The target was a DNA ligase D 3'-phosphoesterase domain-containing protein from Bacteria; DNA ligase D is known for its part in the repair of double-strand DNA breaks. The binder was a minibinder of 66 residues, with three helices and a C-terminal loop.

Target sequence: MGLKEYRRKRDFAKTPEPDGAAPAAPPRATKAKAQAAGASAAASEAAFVVQKHQASHLHYDFRLEAQGVLISWAVPKGPSLDPGQKRLAVRTEDHPLDYGDFEGTIPEGQYGGGTVMLWDFGAVRYDADQAAVAAAIDGRKAIAFELRGRKLAGRWRLVPFNTAGEKARNWLLIKSRDDAARDQGDILAEAPDSARTGRSLEQIAAANESWSHPETSYGD

Starting binder sequence: SDILDALPPKERKKFQKIMKKYNKQLSRIENSPLGPAKAKSEVLALMQKAFDEMEKKNGLEDYVVQ

The site on the target combined a greasy strand surface with charged and polar loops. Target residues His59, Ala74, Leu88, Val90, Val159, Leu172 and Ile174 lay in strands. Around them were loops carrying the target's Ser56 and His57, Pro76 and Lys77, Lys86, Glu93, Tyr111 to Gly113, Phe161 and Asn162, and Arg169. Binder helix 3 ran across the middle of this surface, while helices 1 and 2 sat nearer the target's Phe161 and Arg169.

Nothing was measured at the bench: the structures were computed, and each effect was called from a structure prediction model's own rating of the interface. "The reference" below means the best design so far, starting with the sequence above.

Relative to the reference, Glu42Arg was predicted to bind far better. Binder residue 42 is in helix 3, where Glu42 had hydrogen-bonded to the target's His57. Arg42 lay against that same histidine instead, and the whole pose shifted, with binder Leu26 now resting on the target's Arg169. The longer arginine may simply have covered His57 better, though the shift in pose makes the cause hard to pin down. Arg42 was carried forward into the reference.

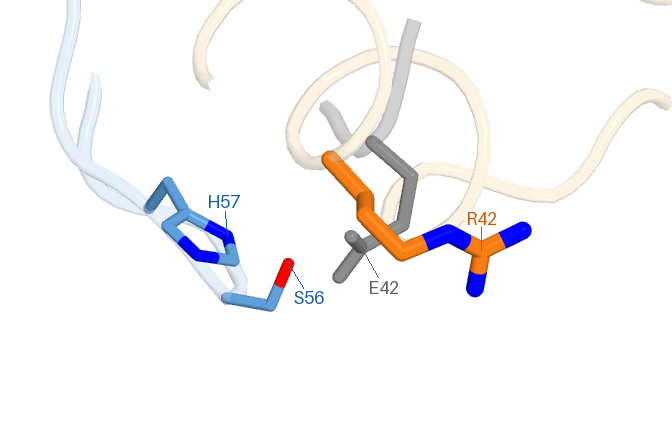
Glu42Arg in the binder, with the old side chain in gray, the new one in orange and the target's Ser56 and His57 in blue. The close-ups each come from a single predicted structure, whose polar contacts are dashed; only those that persist from model to model count as bonds in the text.

Glu30Thr + Ala37Tyr, when placed in the reference, was predicted to shift binding to the target strongly and unfavorably. Glu30, in binder helix 2, had formed salt bridges with the target's Lys9 and Arg169, despite having the target's Glu93 close by. Thr30 made no steady contact, and being uncharged it could not replace those salt bridges. At the start of helix 3, the small Ala37 had sat against the target's Gly112 and Gly113; the bulkier Tyr37 moved onto Glu108, Gly109 and Gln110. The pose shifted, and the two effects could not be separated. The reference was unchanged.

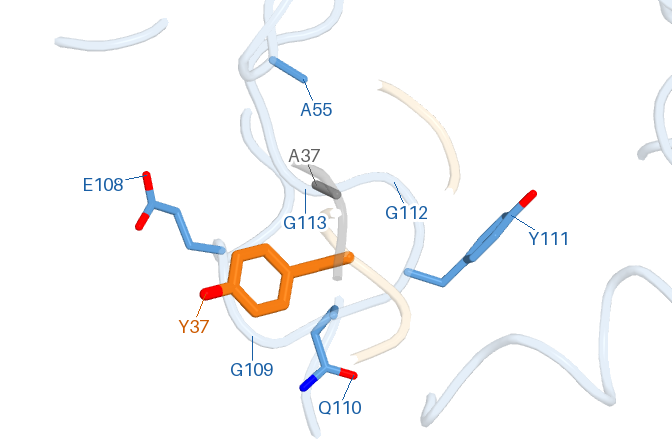
Ala37Tyr in the binder, near the target's Ala55, Glu108, Gly109, Gln110, Tyr111, Gly112 and Gly113.

In silico, the Asp2Glu + Ile3Met variant's predicted affinity declined relative to the reference. Both positions are in binder helix 1. Asp2 had rested on the target's Phe161, and Glu2 found no steady partner. Ile3 had packed against the target's Phe161 and Leu172, whereas Met3 kept Leu172 but exchanged Phe161 for Lys86. The shared loss of contact with the target's aromatic Phe161 may have mattered, without showing which replacement cost more. Neither was kept.

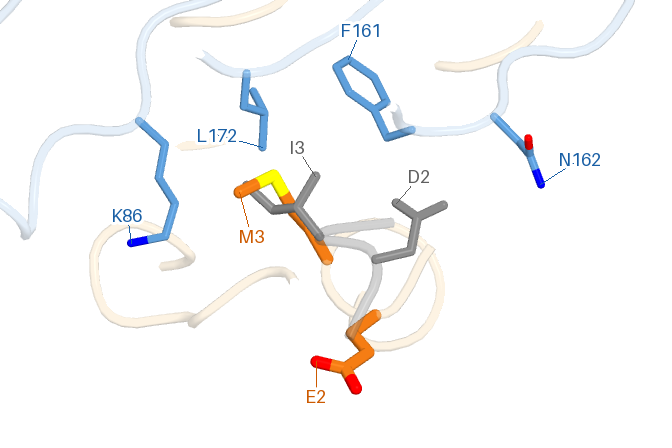
Asp2Glu and Ile3Met in the binder, near the target's Lys86, Phe161, Asn162 and Leu172.

With Gly35Lys + Val65Ile introduced, the model predicted tighter binding. Residue 35 is in the loop before binder helix 3, and there Gly35 and Lys35 alike made only slight contact with the target, Lys35 at Tyr111. In the C-terminal loop, Val65 had packed on the target's Lys86 and Ile174. Ile65 kept both, added Val159 and Leu172, and preserved the backbone hydrogen bond from residue 65 to the target's Arg157. The extra carbon of isoleucine probably helped fill this greasy patch, although the pair was never split. Both replacements joined the reference.

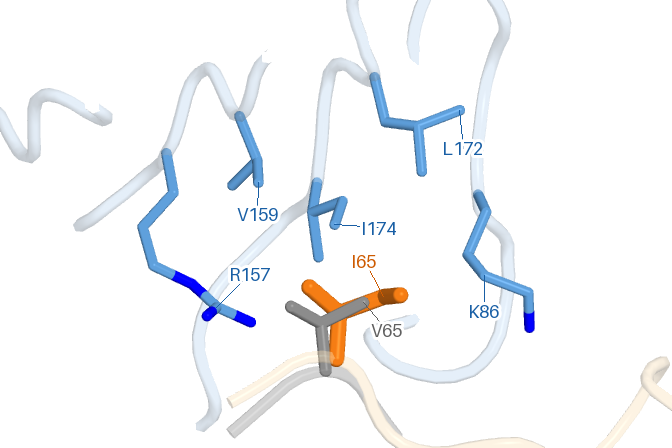
Val65Ile in the binder, near the target's Lys86, Arg157, Val159, Leu172 and Ile174.

Relative to the reference, Ile3Glu + Asp52Trp was predicted to bind far worse. Ile3 now packed on the target's Lys86, and Glu3 lost that contact. Asp52, in binder helix 3, had made a salt bridge with the target's Lys77; Trp52, which carries no charge, could not, and it touched nothing steadily. The pose also shifted, and binder Lys38 lost its salt bridge with the target's Glu108. The reference stood.

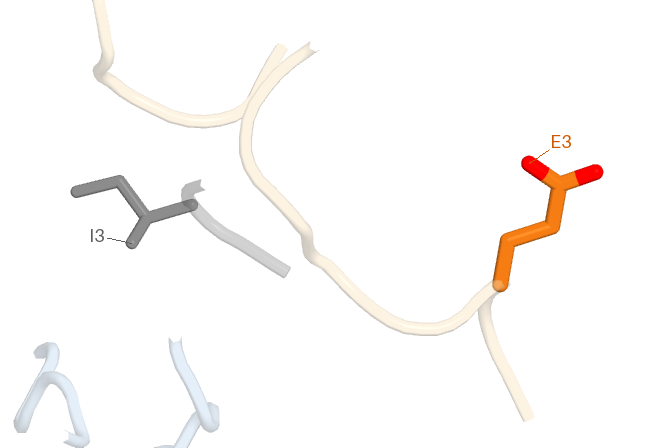
Ile3Glu in the binder, with the old binder laid onto the new pose and no target residue close enough to be drawn.

Asn23Ser + Gln48Trp, placed in the reference, was expected to shift binding sharply and unfavorably. In the reference, helix 2 residue Asn23 packed on the target's Arg169, and helix 3 residue Gln48 lay over the target's Pro76 and Lys77. The model could not place this variant with any confidence, so its new contacts could not be read. Tryptophan's bulk may have been hard to fit at position 48, but Ser23 could equally have contributed. The reference remained as it was.

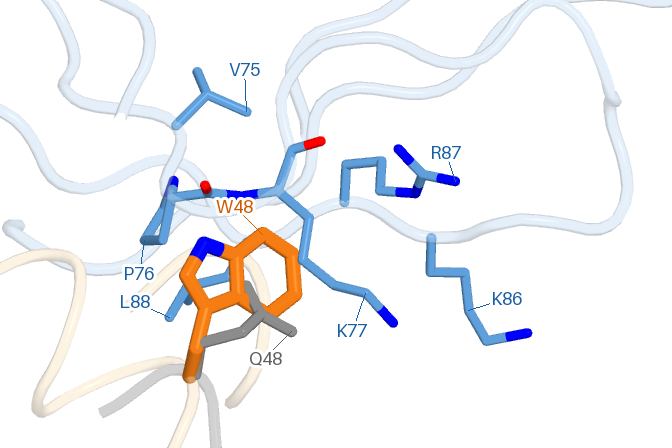
Gln48Trp in the binder, with the variant laid onto the earlier design's pose, near the target's Val75, Pro76, Lys77, Lys86, Arg87 and Leu88.

In silico, the Asn23Asp + Gln48Asp variant's predicted affinity fell far below that of the reference. The direct contacts looked respectable: Asp23 formed a salt bridge with the target's Arg169, and Asp48 stayed on Pro76 and Lys77 while adding a salt bridge to that lysine. Against this, Asp23 sat near the target's Glu166, where like charges would repel. Elsewhere, binder Glu55 lost its salt bridge with the target's Lys86. These changes only partly account for so large a predicted drop. Neither aspartate was retained.

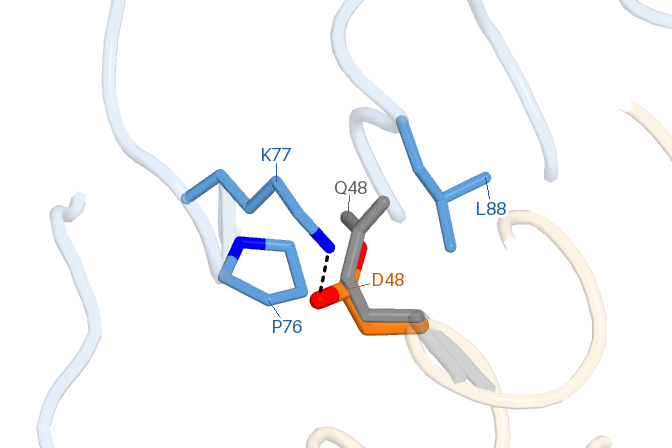
Gln48Asp in the binder, near the target's Pro76, Lys77 and Leu88.

With Leu44Lys introduced, the prediction was much looser binding. Leu44 is in binder helix 3 and had packed against the target's His59, Ala74 and Val90. The variant received no trustworthy pose, so contacts for Lys44 could not be described. This was a lone replacement, so the predicted loss belongs to position 44; a likely reason is that a charged side chain is poorly suited to a largely greasy pocket. Leu44 stayed in the reference.

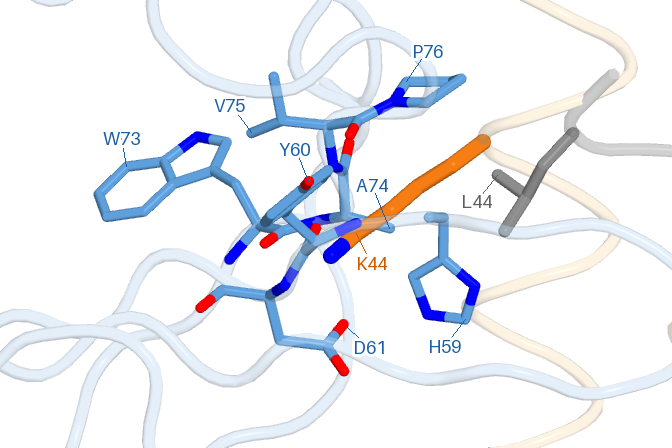
Leu44Lys in the binder, with the variant laid onto the earlier design's pose, near the target's His59, Tyr60, Asp61, Trp73, Ala74, Val75 and Pro76.

Relative to the reference, Phe15Gly + Phe51Met was predicted to bind less well. Phe15, in binder helix 2, had packed on the target's Phe161, and Gly15 had no side chain with which to do so. Phe51, in helix 3, had covered both Phe161 and Leu172 of the target; Met51 held on to Phe161 alone. Less greasy contact around Phe161 is a plausible cause, shared between the two positions. Both phenylalanines were kept.

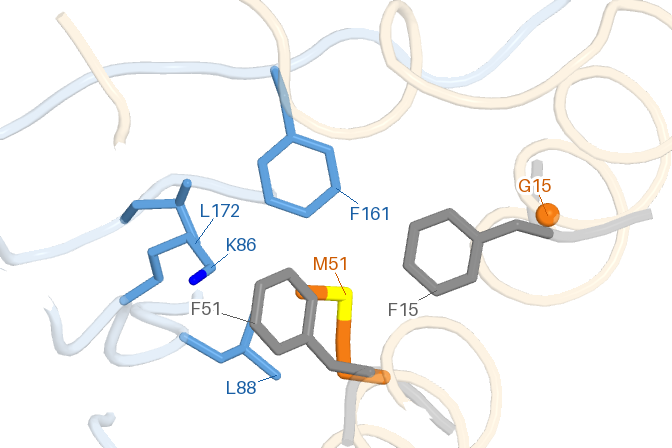
Phe15Gly and Phe51Met in the binder, near the target's Lys86, Leu88, Phe161 and Leu172.

Asp2Glu + Ser41Arg, when placed in the reference, was predicted to shift binding heavily and unfavorably. Glu2 gave up the target's Phe161 for slight contact with Ala142, Val159 and Pro160. In binder helix 3, the Ser41 side chain had hydrogen-bonded to the target's Ser56 and to the backbone of His57. Arg41 kept the bond to Ser56 and packed on Ala55 and Ser56, but lost the one to His57. The far larger arginine may have been hard to accommodate, since the pose shifted and binder Leu4 left the target's Phe161. The reference was not altered.

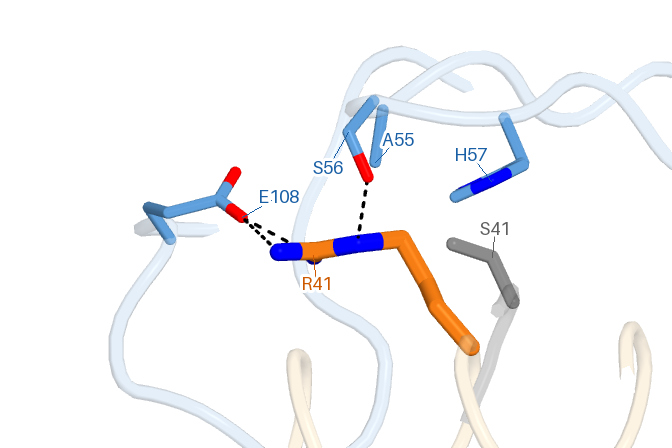
Ser41Arg in the binder, near the target's Ala55, Ser56, His57 and Glu108.

In silico, the Arg42Met + Leu44Phe variant's predicted affinity declined greatly relative to the reference. Met42 made only slight contact with the target's His57, where Arg42 had packed. Phe44 retained the target's His59, Ala74 and Val90 and even added Thr92, so its own contacts did not look poor. The pose nevertheless shifted, perhaps because the larger ring crowded the pocket. The blame could not be divided, and Arg42 and Leu44 both stayed.

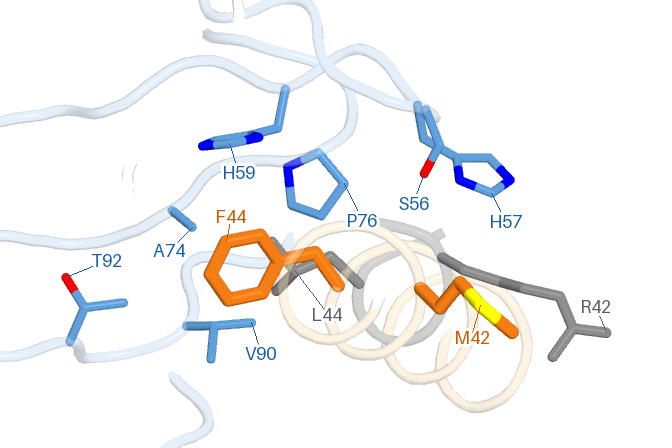
Arg42Met and Leu44Phe in the binder, near the target's Ser56, His57, His59, Ala74, Pro76, Val90 and Thr92.

With Leu26Phe + Phe51Leu introduced, the model predicted steady binding, about equal to the reference. Leu26, in binder helix 2, had packed on the target's Arg169, and the larger Phe26 reached Val90 and Thr92 as well. Leu51 gave up the target's Phe161 and Leu172 and packed on Leu88 instead. A gain at 26 may have offset a loss at 51, though the pair alone cannot prove it. The reference was left unchanged.

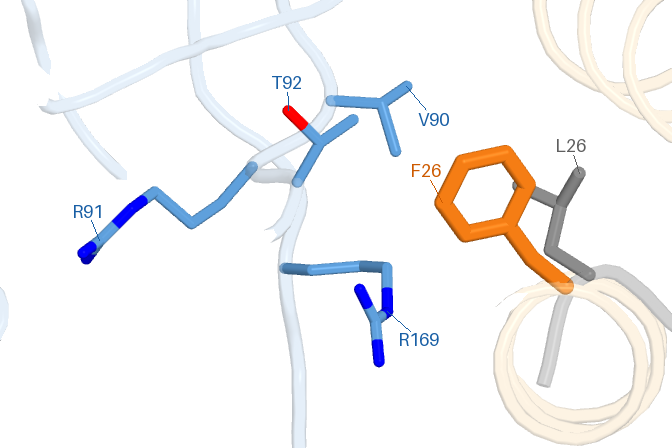
Leu26Phe in the binder, near the target's Val90, Arg91, Thr92 and Arg169.

Relative to the reference, Ile3Gly was predicted to be a weaker binder. Ile3 had packed on the target's Lys86, and Gly3, lacking a side chain, made no steady contact. Binder Ile65 also lost the target's Leu172. With no second replacement involved, the predicted loss could be assigned to removing the isoleucine side chain. Ile3 was retained.

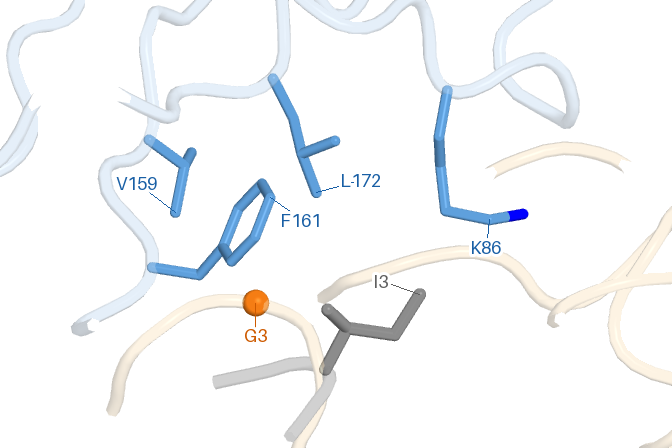
Ile3Gly in the binder, near the target's Lys86, Val159, Phe161 and Leu172.

Pro36Asp + Met47Gln, placed in the reference, was predicted to shift binding favorably. Pro36, in the loop before binder helix 3, had grazed the target's Gln110, and Asp36 grazed Tyr111. Met47, in helix 3, had packed on the target's Val90; Gln47 made only light contact with Leu88, Val90 and Asn170. Those local changes do not explain the gain. Elsewhere, binder Lys35 formed a salt bridge with the target's Glu93, and binder Asn23 hydrogen-bonded to Asn170, which may have helped. Asp36 and Gln47 were both carried forward.

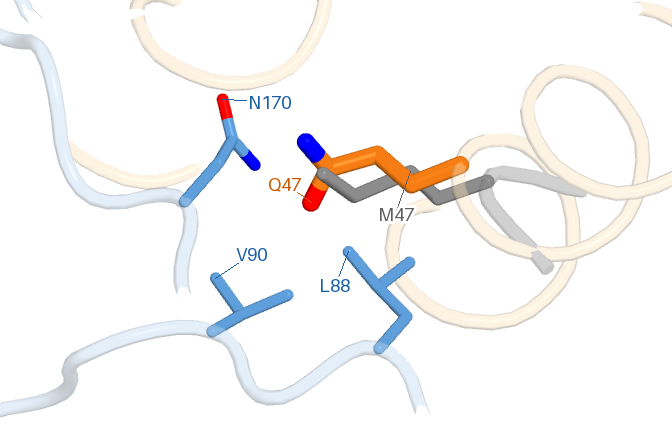
Met47Gln in the binder, near the target's Leu88, Val90 and Asn170.

In silico, the Met19Leu + Lys40Ser variant's predicted affinity was on par with the reference. Met19, in binder helix 2, had packed on the target's Leu88, while Leu19 turned to Phe161, Asn162 and Asn170. Lys40, in helix 3, had only grazed the target's Thr92, and Ser40 touched nothing steadily. One greasy side chain standing in for another, beside the loss of a marginal contact, fits the small effect. The reference kept Met19 and Lys40.

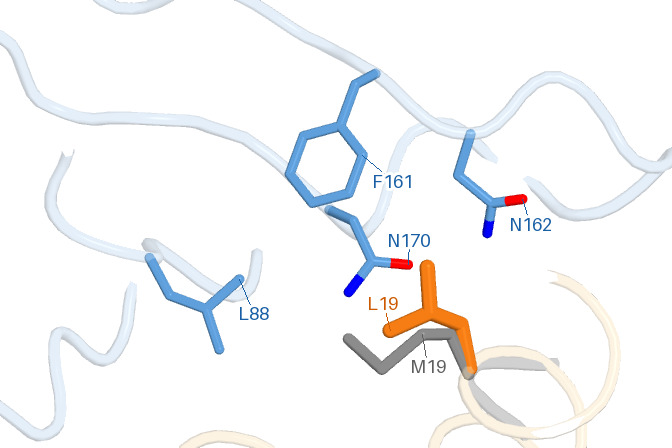
Met19Leu in the binder, near the target's Leu88, Phe161, Asn162 and Asn170.

With Leu44Glu + Gln66Phe introduced, the expected result was much looser binding. Leu44 had packed on the target's His59, Ala74 and Val90, and Gln66, at the binder's C-terminus, had made a backbone hydrogen bond to the target's Arg157. No reliable pose emerged, so the new contacts are unknown. A charged Glu44 in the greasy pocket is a likely contributor, but Phe66 cannot be excluded. Neither replacement was kept.

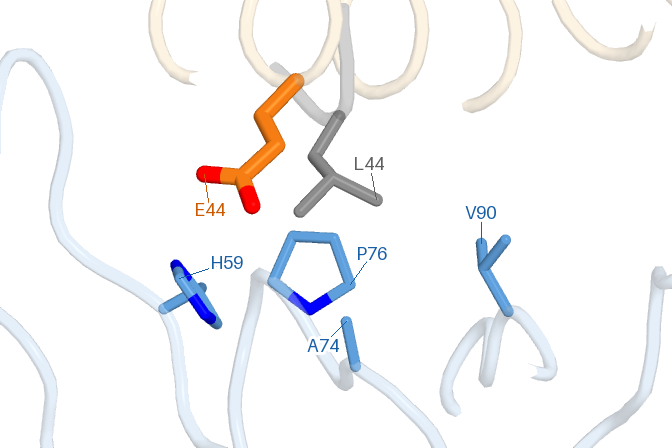
Leu44Glu in the binder, with the variant laid onto the earlier design's pose, near the target's His59, Ala74, Pro76 and Val90.

The overall best design therefore carried Gly35Lys, Pro36Asp, Glu42Arg, Met47Gln and Val65Ile, and was predicted to bind far better than the starting binder.

Final binder sequence: SDILDALPPKERKKFQKIMKKYNKQLSRIENSPLKDAKAKSRVLALQQKAFDEMEKKNGLEDYVIQ

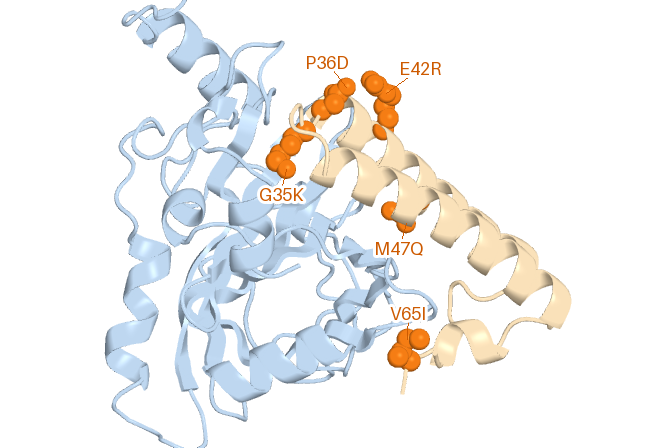
The whole final complex, with the target in pale blue, the binder in pale orange and the side chains that differ from the start as orange spheres.

Taken together, the predictions favored a binder with a greasy core and well-placed charges around it. Leucine at position 44 suited the pocket formed by the target's His59, Ala74 and Val90: lysine alone was predicted to be very costly, and glutamate and phenylalanine also fared badly, though each came with a partner. Position 3 favored isoleucine, since glycine alone weakened the prediction. Isoleucine at 65 was favored for its broad contact with the target's Lys86, Val159, Leu172 and Ile174, with the caveat that it arrived alongside Lys35. Phenylalanines at 15 and 51 served the region around the target's Phe161, although Leu51 was tolerated when paired with Phe26.

Around that core, arginine at 42 was strongly favored against the target's His57. Asp52 facing Lys77, Glu30 facing Arg169 and Lys35 facing Glu93 each matched a charge with its opposite, and the variants that removed Asp52 or Glu30 were predicted to do much worse, always with a second replacement present. Small residues at 37 and 41 and glutamine at 48 also seemed worth keeping, on similarly paired evidence. Positions 19 and 40 looked more forgiving. What the predictions advised against was charge in the pocket at 44, loss of the side chain at 3, and, less certainly, bulk at 37, 41 or 48.